Substitutions in a minibinder against a Verrucomicrobiota cupin domain protein

The starting design was an 80-residue helical minibinder that lay against a cupin domain-containing protein from a Verrucomicrobiota bacterium, mainly through its third and fourth helices.

Target sequence: MPDITIKNLDEMERYAGSFQHGQQFFFAGKSLGLCTLGMNAIRMPPHWDHYPEHDHAADNEEELYIPLEGSGTLHAEGHTYPMQRGFLIRVGAATKRKIVPGPEGMTLLVLSNRPDSG

Starting binder: GKHKSKAEQIYEEIEKLFDKYGVDISEVEEELEEFLESYAKRKKDADALQKLMKKIKKVGKDASDDFFEKVFEILLSFLF

Computed backbone of the complex, before any changes:
Amino acid sequence: MPDITIKNLDEMERYAGSFQHGQQFFFAGKSLGLCTLGMNAIRMPPHWDHYPEHDHAADNEEELYIPLEGSGTLHAEGHTYPMQRGFLIRVGAATKRKIVPGPEGMTLLVLSNRPDSG
Amino acid sequence: GKHKSKAEQIYEEIEKLFDKYGVDISEVEEELEEFLESYAKRKKDADALQKLMKKIKKVGKDASDDFFEKVFEILLSFLF
């Protein structure tokens, strides 16, 4: 059998807990058996503002955000950027960011890795 | 200091939250350390997360539902 794993997002393992606003967290990388990078997904309800403002300066982790459904905004260092299907959004490790889904919510794929210096 | 690791930052946030809600963090220390170690090795281990959250629910069974959601929100910046 070829070494291929194919899963729809709703077939991914999810965090088993229930949340007040119905947000869902998918362990996409684990579900696919990824070995070389991190990948997870979040389905966020409309205007859910509990995704914390954060950075990765301490662990030097670069993140790539890929909206799959819906839309939202990325707030960073006093600037605001649209997030919508078709956008590929890289955020460097030191950049403090806050992501807020819009009126239809947003399903967001997040990839991560640490750049090697050598 | 300038060199507080992400794991140390998360531990401190979790500790403050446990103190606020009157939950004894010492009862989940092993599970929390195991989870944070798995992330430091870039495993992003869902099994360690589920084990940790199950233990927190057991230890903090009398805390409000708000407590458990806030614990997970702190971990979001670590996981996602």

The binder's Phe72, Leu76 and terminal Phe80 covered a largely aromatic patch around the target's Phe25, while its third helix rested on the target's Tyr15, Phe27 and Lys30. To one side, binder residues Lys6, Tyr39, Arg42 and Lys44 met a polar region that included the target's Asp59, Glu61 and Arg114.

All structures and effects described here were computed, and none was measured. Each mutant was made from and compared with the reference, meaning the best design up to that point.

S5L+K57F was predicted to make the binder stick less tightly. Ser5, in a loop, had only grazed the target's Ala58, and Lys57, in the third helix, its Gly17. The mutant could not be placed reliably, and such faint original contacts do little to explain why.

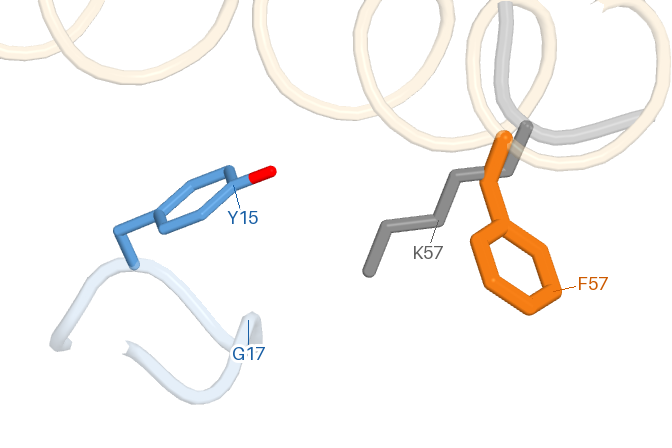
K57F near target Tyr15 and Gly17, with the mutant overlaid on the earlier pose (old side chain gray, new one orange, target residues blue). Dashes in these pictures mark polar contacts in a single prediction; only those that persist from model to model count as bonds in the text.

The Q50D+F72V+L79T mutant was expected to bind less strongly. Asp50 lost the contact Gln50 had made with the target's Tyr15, and Val72 still touched target Tyr15 and Phe19 but no longer reached Phe25. Thr79 kept the backbone hydrogen bond to target Asn40. The shorter side chains may have left the aromatic patch less well covered.

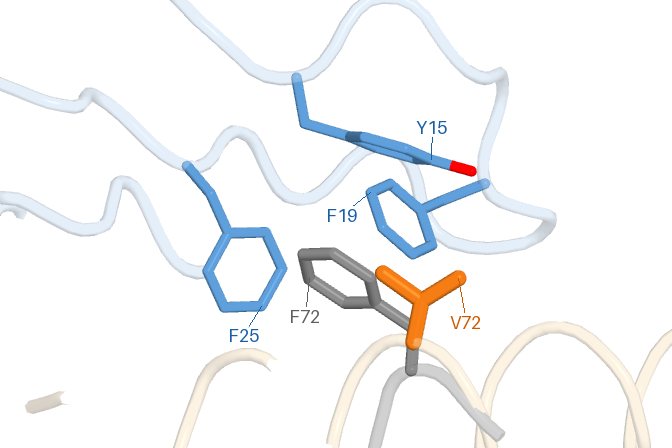
F72V beside target Tyr15, Phe19 and Phe25.

The predicted effect of S77R+F80Y was weaker binding. Arg77, in the fourth helix, added the target's Pro52 to its existing contact with His54. Tyr80 made hydrogen bonds to the backbone of target Phe26 and Ala41, but gave up Phe80's contacts with Tyr51. Burying a hydroxyl may have cost more than the new bonds returned.

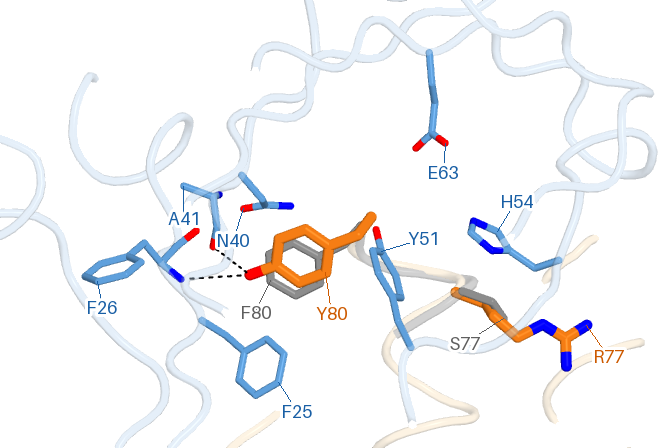
S77R and F80Y among target Phe25, Phe26, Asn40, Ala41, Tyr51 and His54.

R42M+A46M+F80W counted as a predicted loss for binding. Arg42 had hydrogen-bonded to the target's Asn113, Ala46 had sat against its Phe27 and Lys30, and Phe80 had fitted among its Phe25, Asn40, Ile42 and Tyr51. No dependable pose emerged, so crowding by the larger Met46 or Trp80 is only a guess.

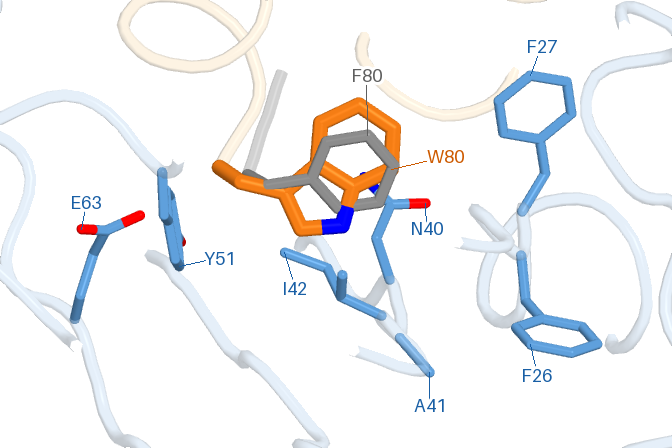
F80W near target Phe26, Phe27, Asn40, Ile42 and Tyr51.

Put simply, K6E+M53V loosened the binder's modelled hold. Lys6, in the first helix, had bonded to the backbone of the target's Asp55 and lain against Asp59, while Met53 had touched target Tyr15. The new pose was uncertain, but glutamate could be repelled by those aspartates, and valine has less reach than methionine.

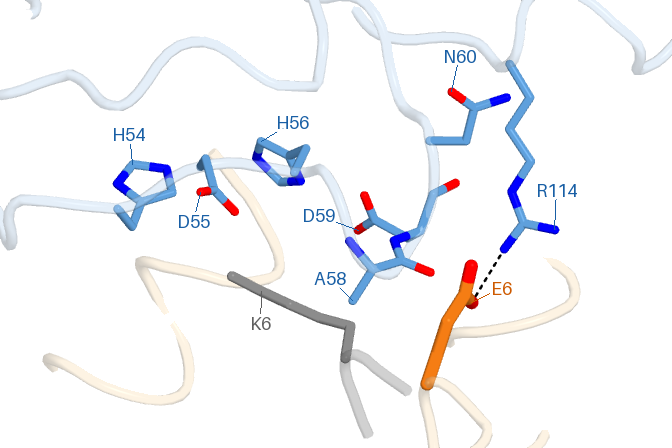
K6E near target His54, Asp55 and Asp59.

The D47V+E73Q+F80R mutant was predicted to bind far less strongly, and it had no well-defined position on the target. It removed the salt bridge from Asp47 to the target's Lys30, neutralized Glu73, which had bonded to target His50, and replaced the terminal ring with a charged group. Arginine seems a poor match for that largely hydrophobic site, though its share of the loss is unknown.

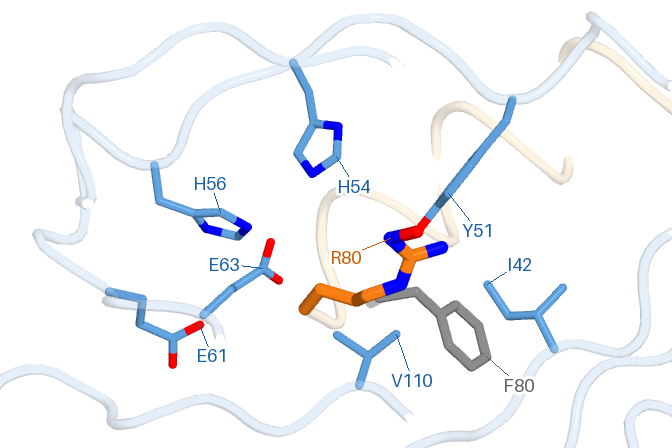
F80R near target Ile42, Tyr51, Glu63 and Val110.

With K6R+R42Q+S77H, the expected effect was weaker binding. Arg6 preserved the charge near the target's Asp59, Gln42 removed a positive charge beside its Arg114, and His77 put a ring where serine had touched its His54. The placement was too doubtful to show which change mattered.

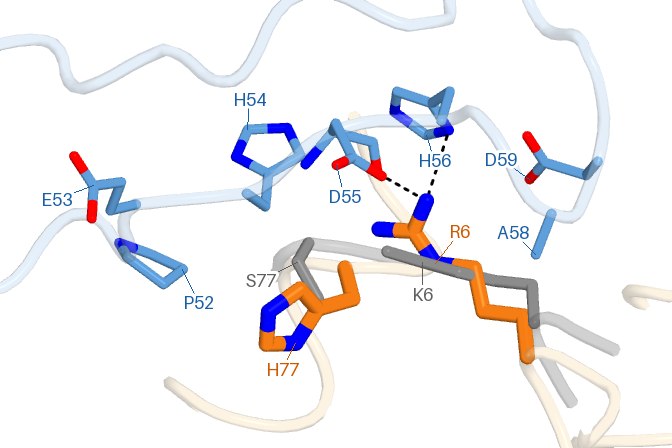
K6R and S77H near target Pro52, His54, Asp55 and Asp59.

R42N+K44R came out neutral for predicted binding. In the loop before the third helix, Asn42 drew away from the target, and Arg44 traded lysine's contacts with target Gly38, Glu61 and Ser112 for a bond to the Cys35 backbone. The binder's backbone at Tyr39 and Ala40 gained bonds to target Arg114, which may have compensated.

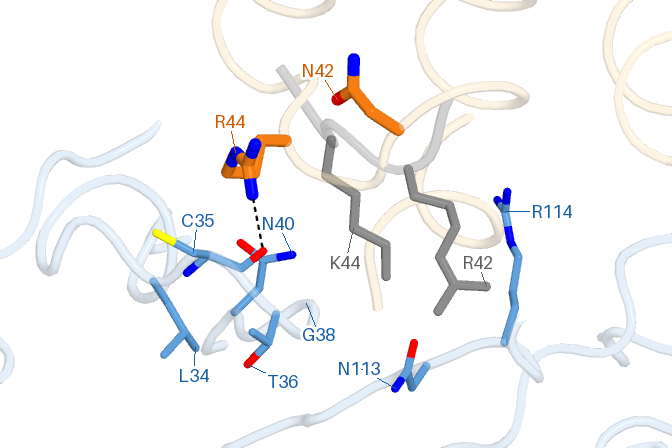
R42N and K44R near target Cys35, Gly38, Asn113 and Arg114.

S5N+A46P+E73Q made the binder stick less tightly in the prediction. Asn5 still only brushed the target's Ala58, Pro46 added target Glu13 to alanine's contacts, and Gln73 bonded to the backbone of target His50. Elsewhere, the binder's Glu69 left target Phe19, and Phe80 switched its backbone bond from target Tyr51 to His56. These mixed changes offered no clear cause.

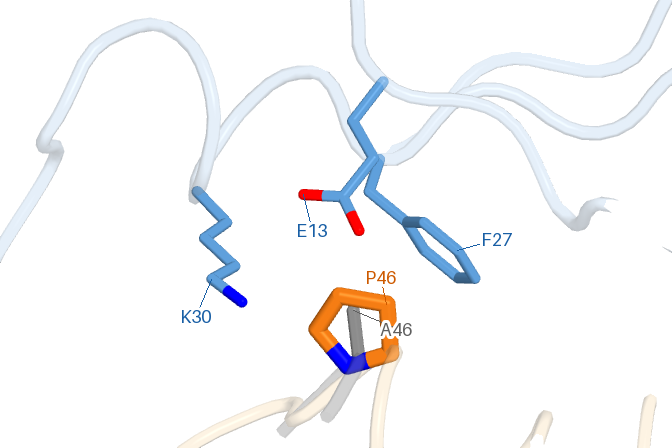
A46P beside target Glu13, Phe27 and Lys30.

The L76N+F80I mutant was computed to bind much less strongly. Leu76 had lain against the target's Phe25 and Pro52, and Phe80 had shared that same Phe25. The model found no convincing arrangement. A polar amide and a smaller, branched side chain plausibly stripped away much of the hydrophobic center of the interface.

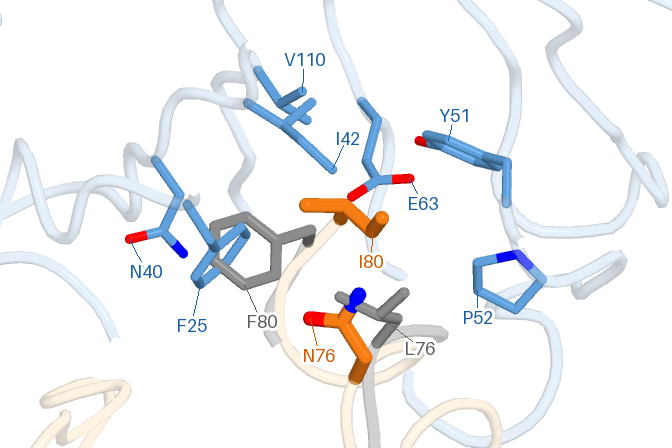
L76N and F80I near target Phe25, Ile42, Tyr51 and Pro52.

The predicted result of K6R+Y39H+E69A was a weaker interaction, and the pose was unresolved. Lys6 and the second helix's Tyr39 had both met the target's Asp59, while Glu69 had rested on its Phe19 and Gln20. Alanine could not keep glutamate's hydrogen bond to the Gln20 backbone, which may have contributed.

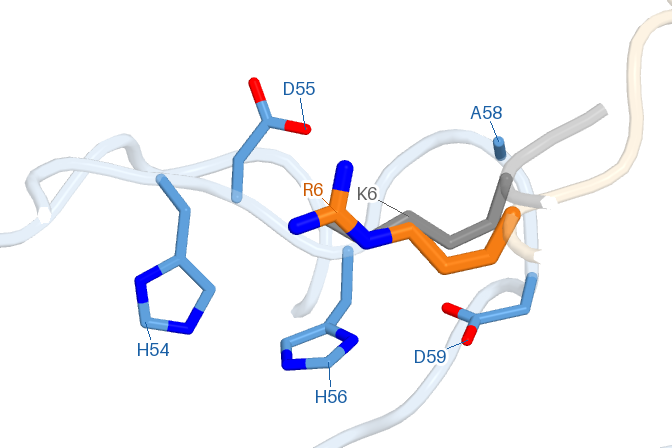
K6R near target His54, Asp55 and Asp59.

K44R+Q50E+K57L was a predicted setback for binding. It altered the lysine paired with the target's Glu61, the glutamine against its Tyr15 and the lysine near its Gly17. Without a trustworthy pose, one can only infer that making the third helix more negative was unhelpful near target Glu13.

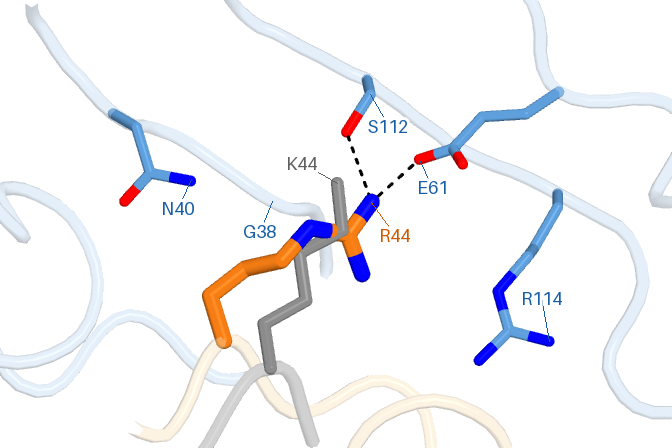
K44R near target Gly38, Glu61, Ser112 and Arg114.

In short, L49P+E73W was expected to loosen the binder's grip. Leu49 had touched the target's Phe27, and Glu73 had hydrogen-bonded to its His50. The mutant's position remained unclear. Proline could have distorted the third helix, and tryptophan may have been too bulky for glutamate's place.

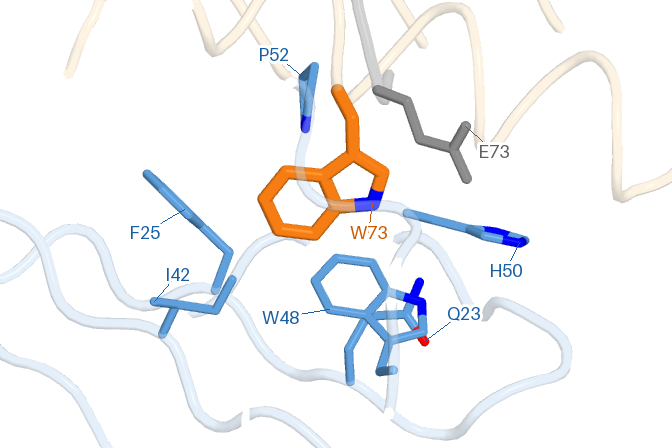
E73W near target Gln23, Trp48, His50 and Pro52.

The R42G+E69D mutant was predicted to bind about as strongly as the reference. Gly42 only skimmed the target's Arg114, which now met the binder's Tyr39. The shorter Asp69 left target Phe19 but stayed against Gln20 and bonded to His21, while the binder's Phe72 lost target Tyr15. Gains and losses seem to have balanced.

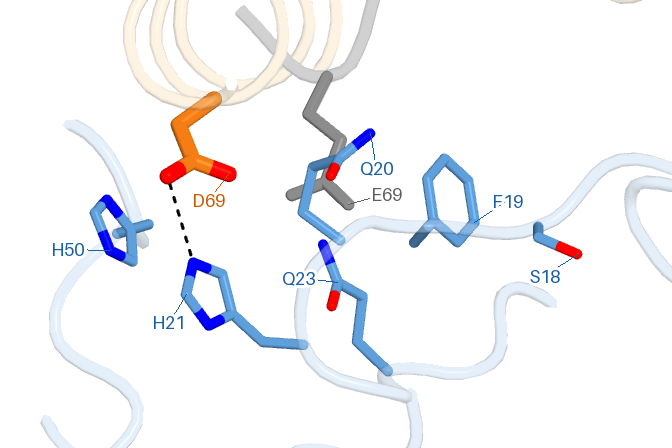
E69D near target Phe19, Gln20 and His21.

Y39D+K44R left modelled binding neither stronger nor weaker. Asp39 lacked tyrosine's hydrogen bond to the target's Asp59, and Arg44 stayed against target Gly38 without the links to Glu61 and Ser112. This suggests that those polar contacts were dispensable in this pose.

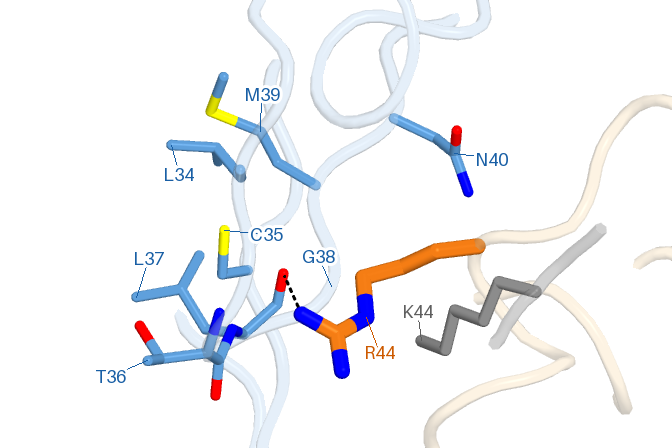
K44R near target Cys35, Gly38 and Asn40.

K6M+R42G+S64P was a large predicted win for binding, and it became the reference. The binder shifted, with Met6 leaving the target's Asp55 and Asp59 to lie against His54. Gly42 removed the positive charge beside target Arg114, and Pro64, like the loop serine it replaced, made no lasting contact.

In the new pose, the binder's Lys44 formed a salt bridge with target Glu63, Gln50 moved from target Tyr15 to bond with Lys30, and Asp47 was no longer close to the like-charged target Glu13. R42G had already appeared in a neutral mutant, so the gain may have come from the combination reseating the binder.

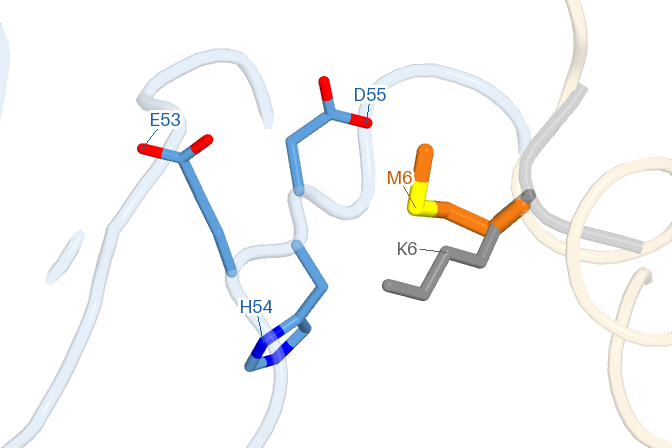
K6M beside target Glu53, His54 and Asp55, with the old binder overlaid on the new pose.

Put simply, G42A+D47N made the modelled binder stick far less tightly. Ala42 lost glycine's light contact with the target's Asp59 and Glu61, and Asn47 reduced the salt bridge with its Lys30 to a hydrogen bond. The pose moved, separating Met6 from target His54 and Lys44 from target Glu63. Either the lost charge or a less flexible loop could have been responsible.

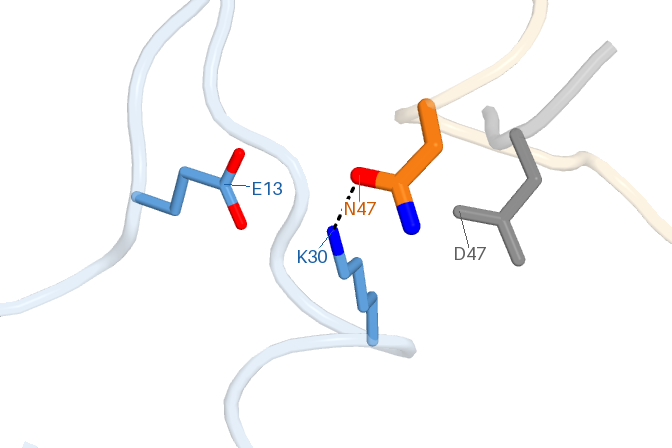
D47N beside target Glu13 and Lys30.

The S77T+F80I mutant was expected to bind far less strongly. Thr77 kept the target's Pro52 and added His54. As the binder shifted, Ile80 held on to target Phe25 and Ile42 and reached Val110, but lost Phe26, Phe27, Asn40 and Ala41. Isoleucine presumably could not fill the site as the flat ring had.

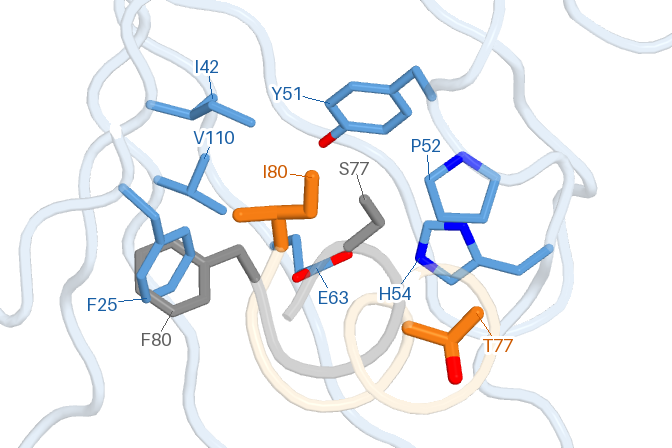
S77T and F80I near target Phe25, Ile42, Tyr51, Pro52 and Val110.

The predicted effect of S5T+K57R was stronger binding, and both substitutions were kept. Neither position had made a persistent contact in the reference. Thr5 just reached the target's Ala58, while Arg57 hydrogen-bonded to its Tyr15. Arginine's longer reach is a plausible explanation, although it was not tested alone.

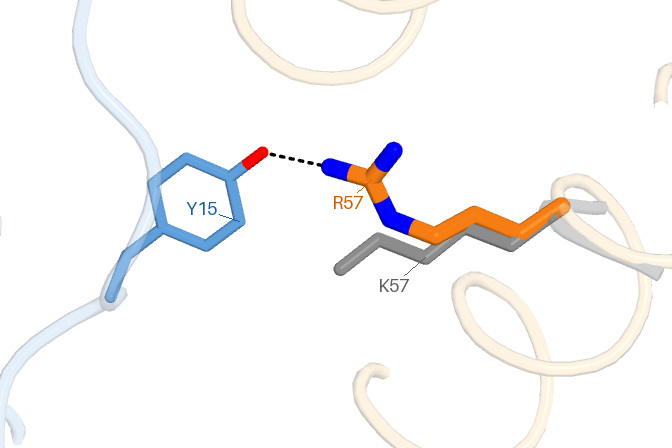
K57R beside target Tyr15.

The best design overall carried S5T+K6M+R42G+K57R+S64P. It had a confidently modelled interface and was predicted to bind far better than the starting design.

Final binder: GKHKTMAEQIYEEIEKLFDKYGVDISEVEEELEEFLESYAKGKKDADALQKLMKKIRKVGKDAPDDFFEKVFEILLSFLF

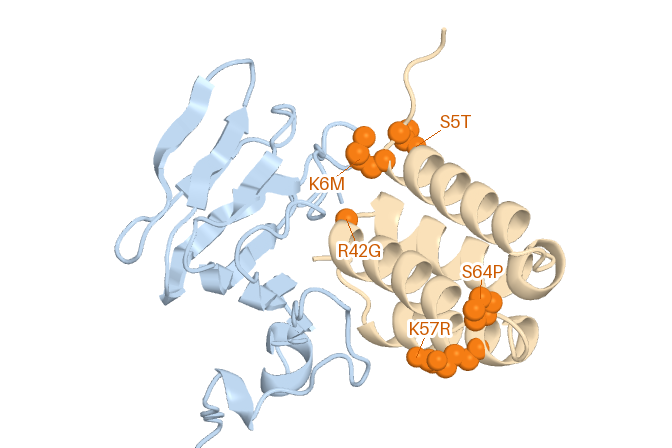
The final complex, with the target pale blue, the binder pale orange and side chains that differ from the start as orange spheres.

The predictions favored a hydrophobic center on this target: binder Phe80 among the target's Phe25, Phe27, Asn40 and Ile42, with Leu76 and Phe72 covering the aromatic surface toward Tyr15. Every mutant that replaced one of these binder residues fared worse, though each carried other substitutions too. Alongside them, the binder's small Ala46 and nonpolar Leu49 and Met53 covered target Phe27 and Tyr15.

Around that center, the favored design had an acid at binder position 47 for the target's Lys30, Glu73 for its Gln23, Trp48 and His50, and Arg57 for its Tyr15. Met6, Gly42 and Pro64 were favored as a set, in a pose that paired Lys44 with target Glu63. The original side chains at binder positions 39, 42, 44 and 69 could be changed in some combinations without predicted cost. The results argued against polar or smaller residues in the hydrophobic center, larger rings at position 80, proline in the third helix, and removing the acids at 47 and 73.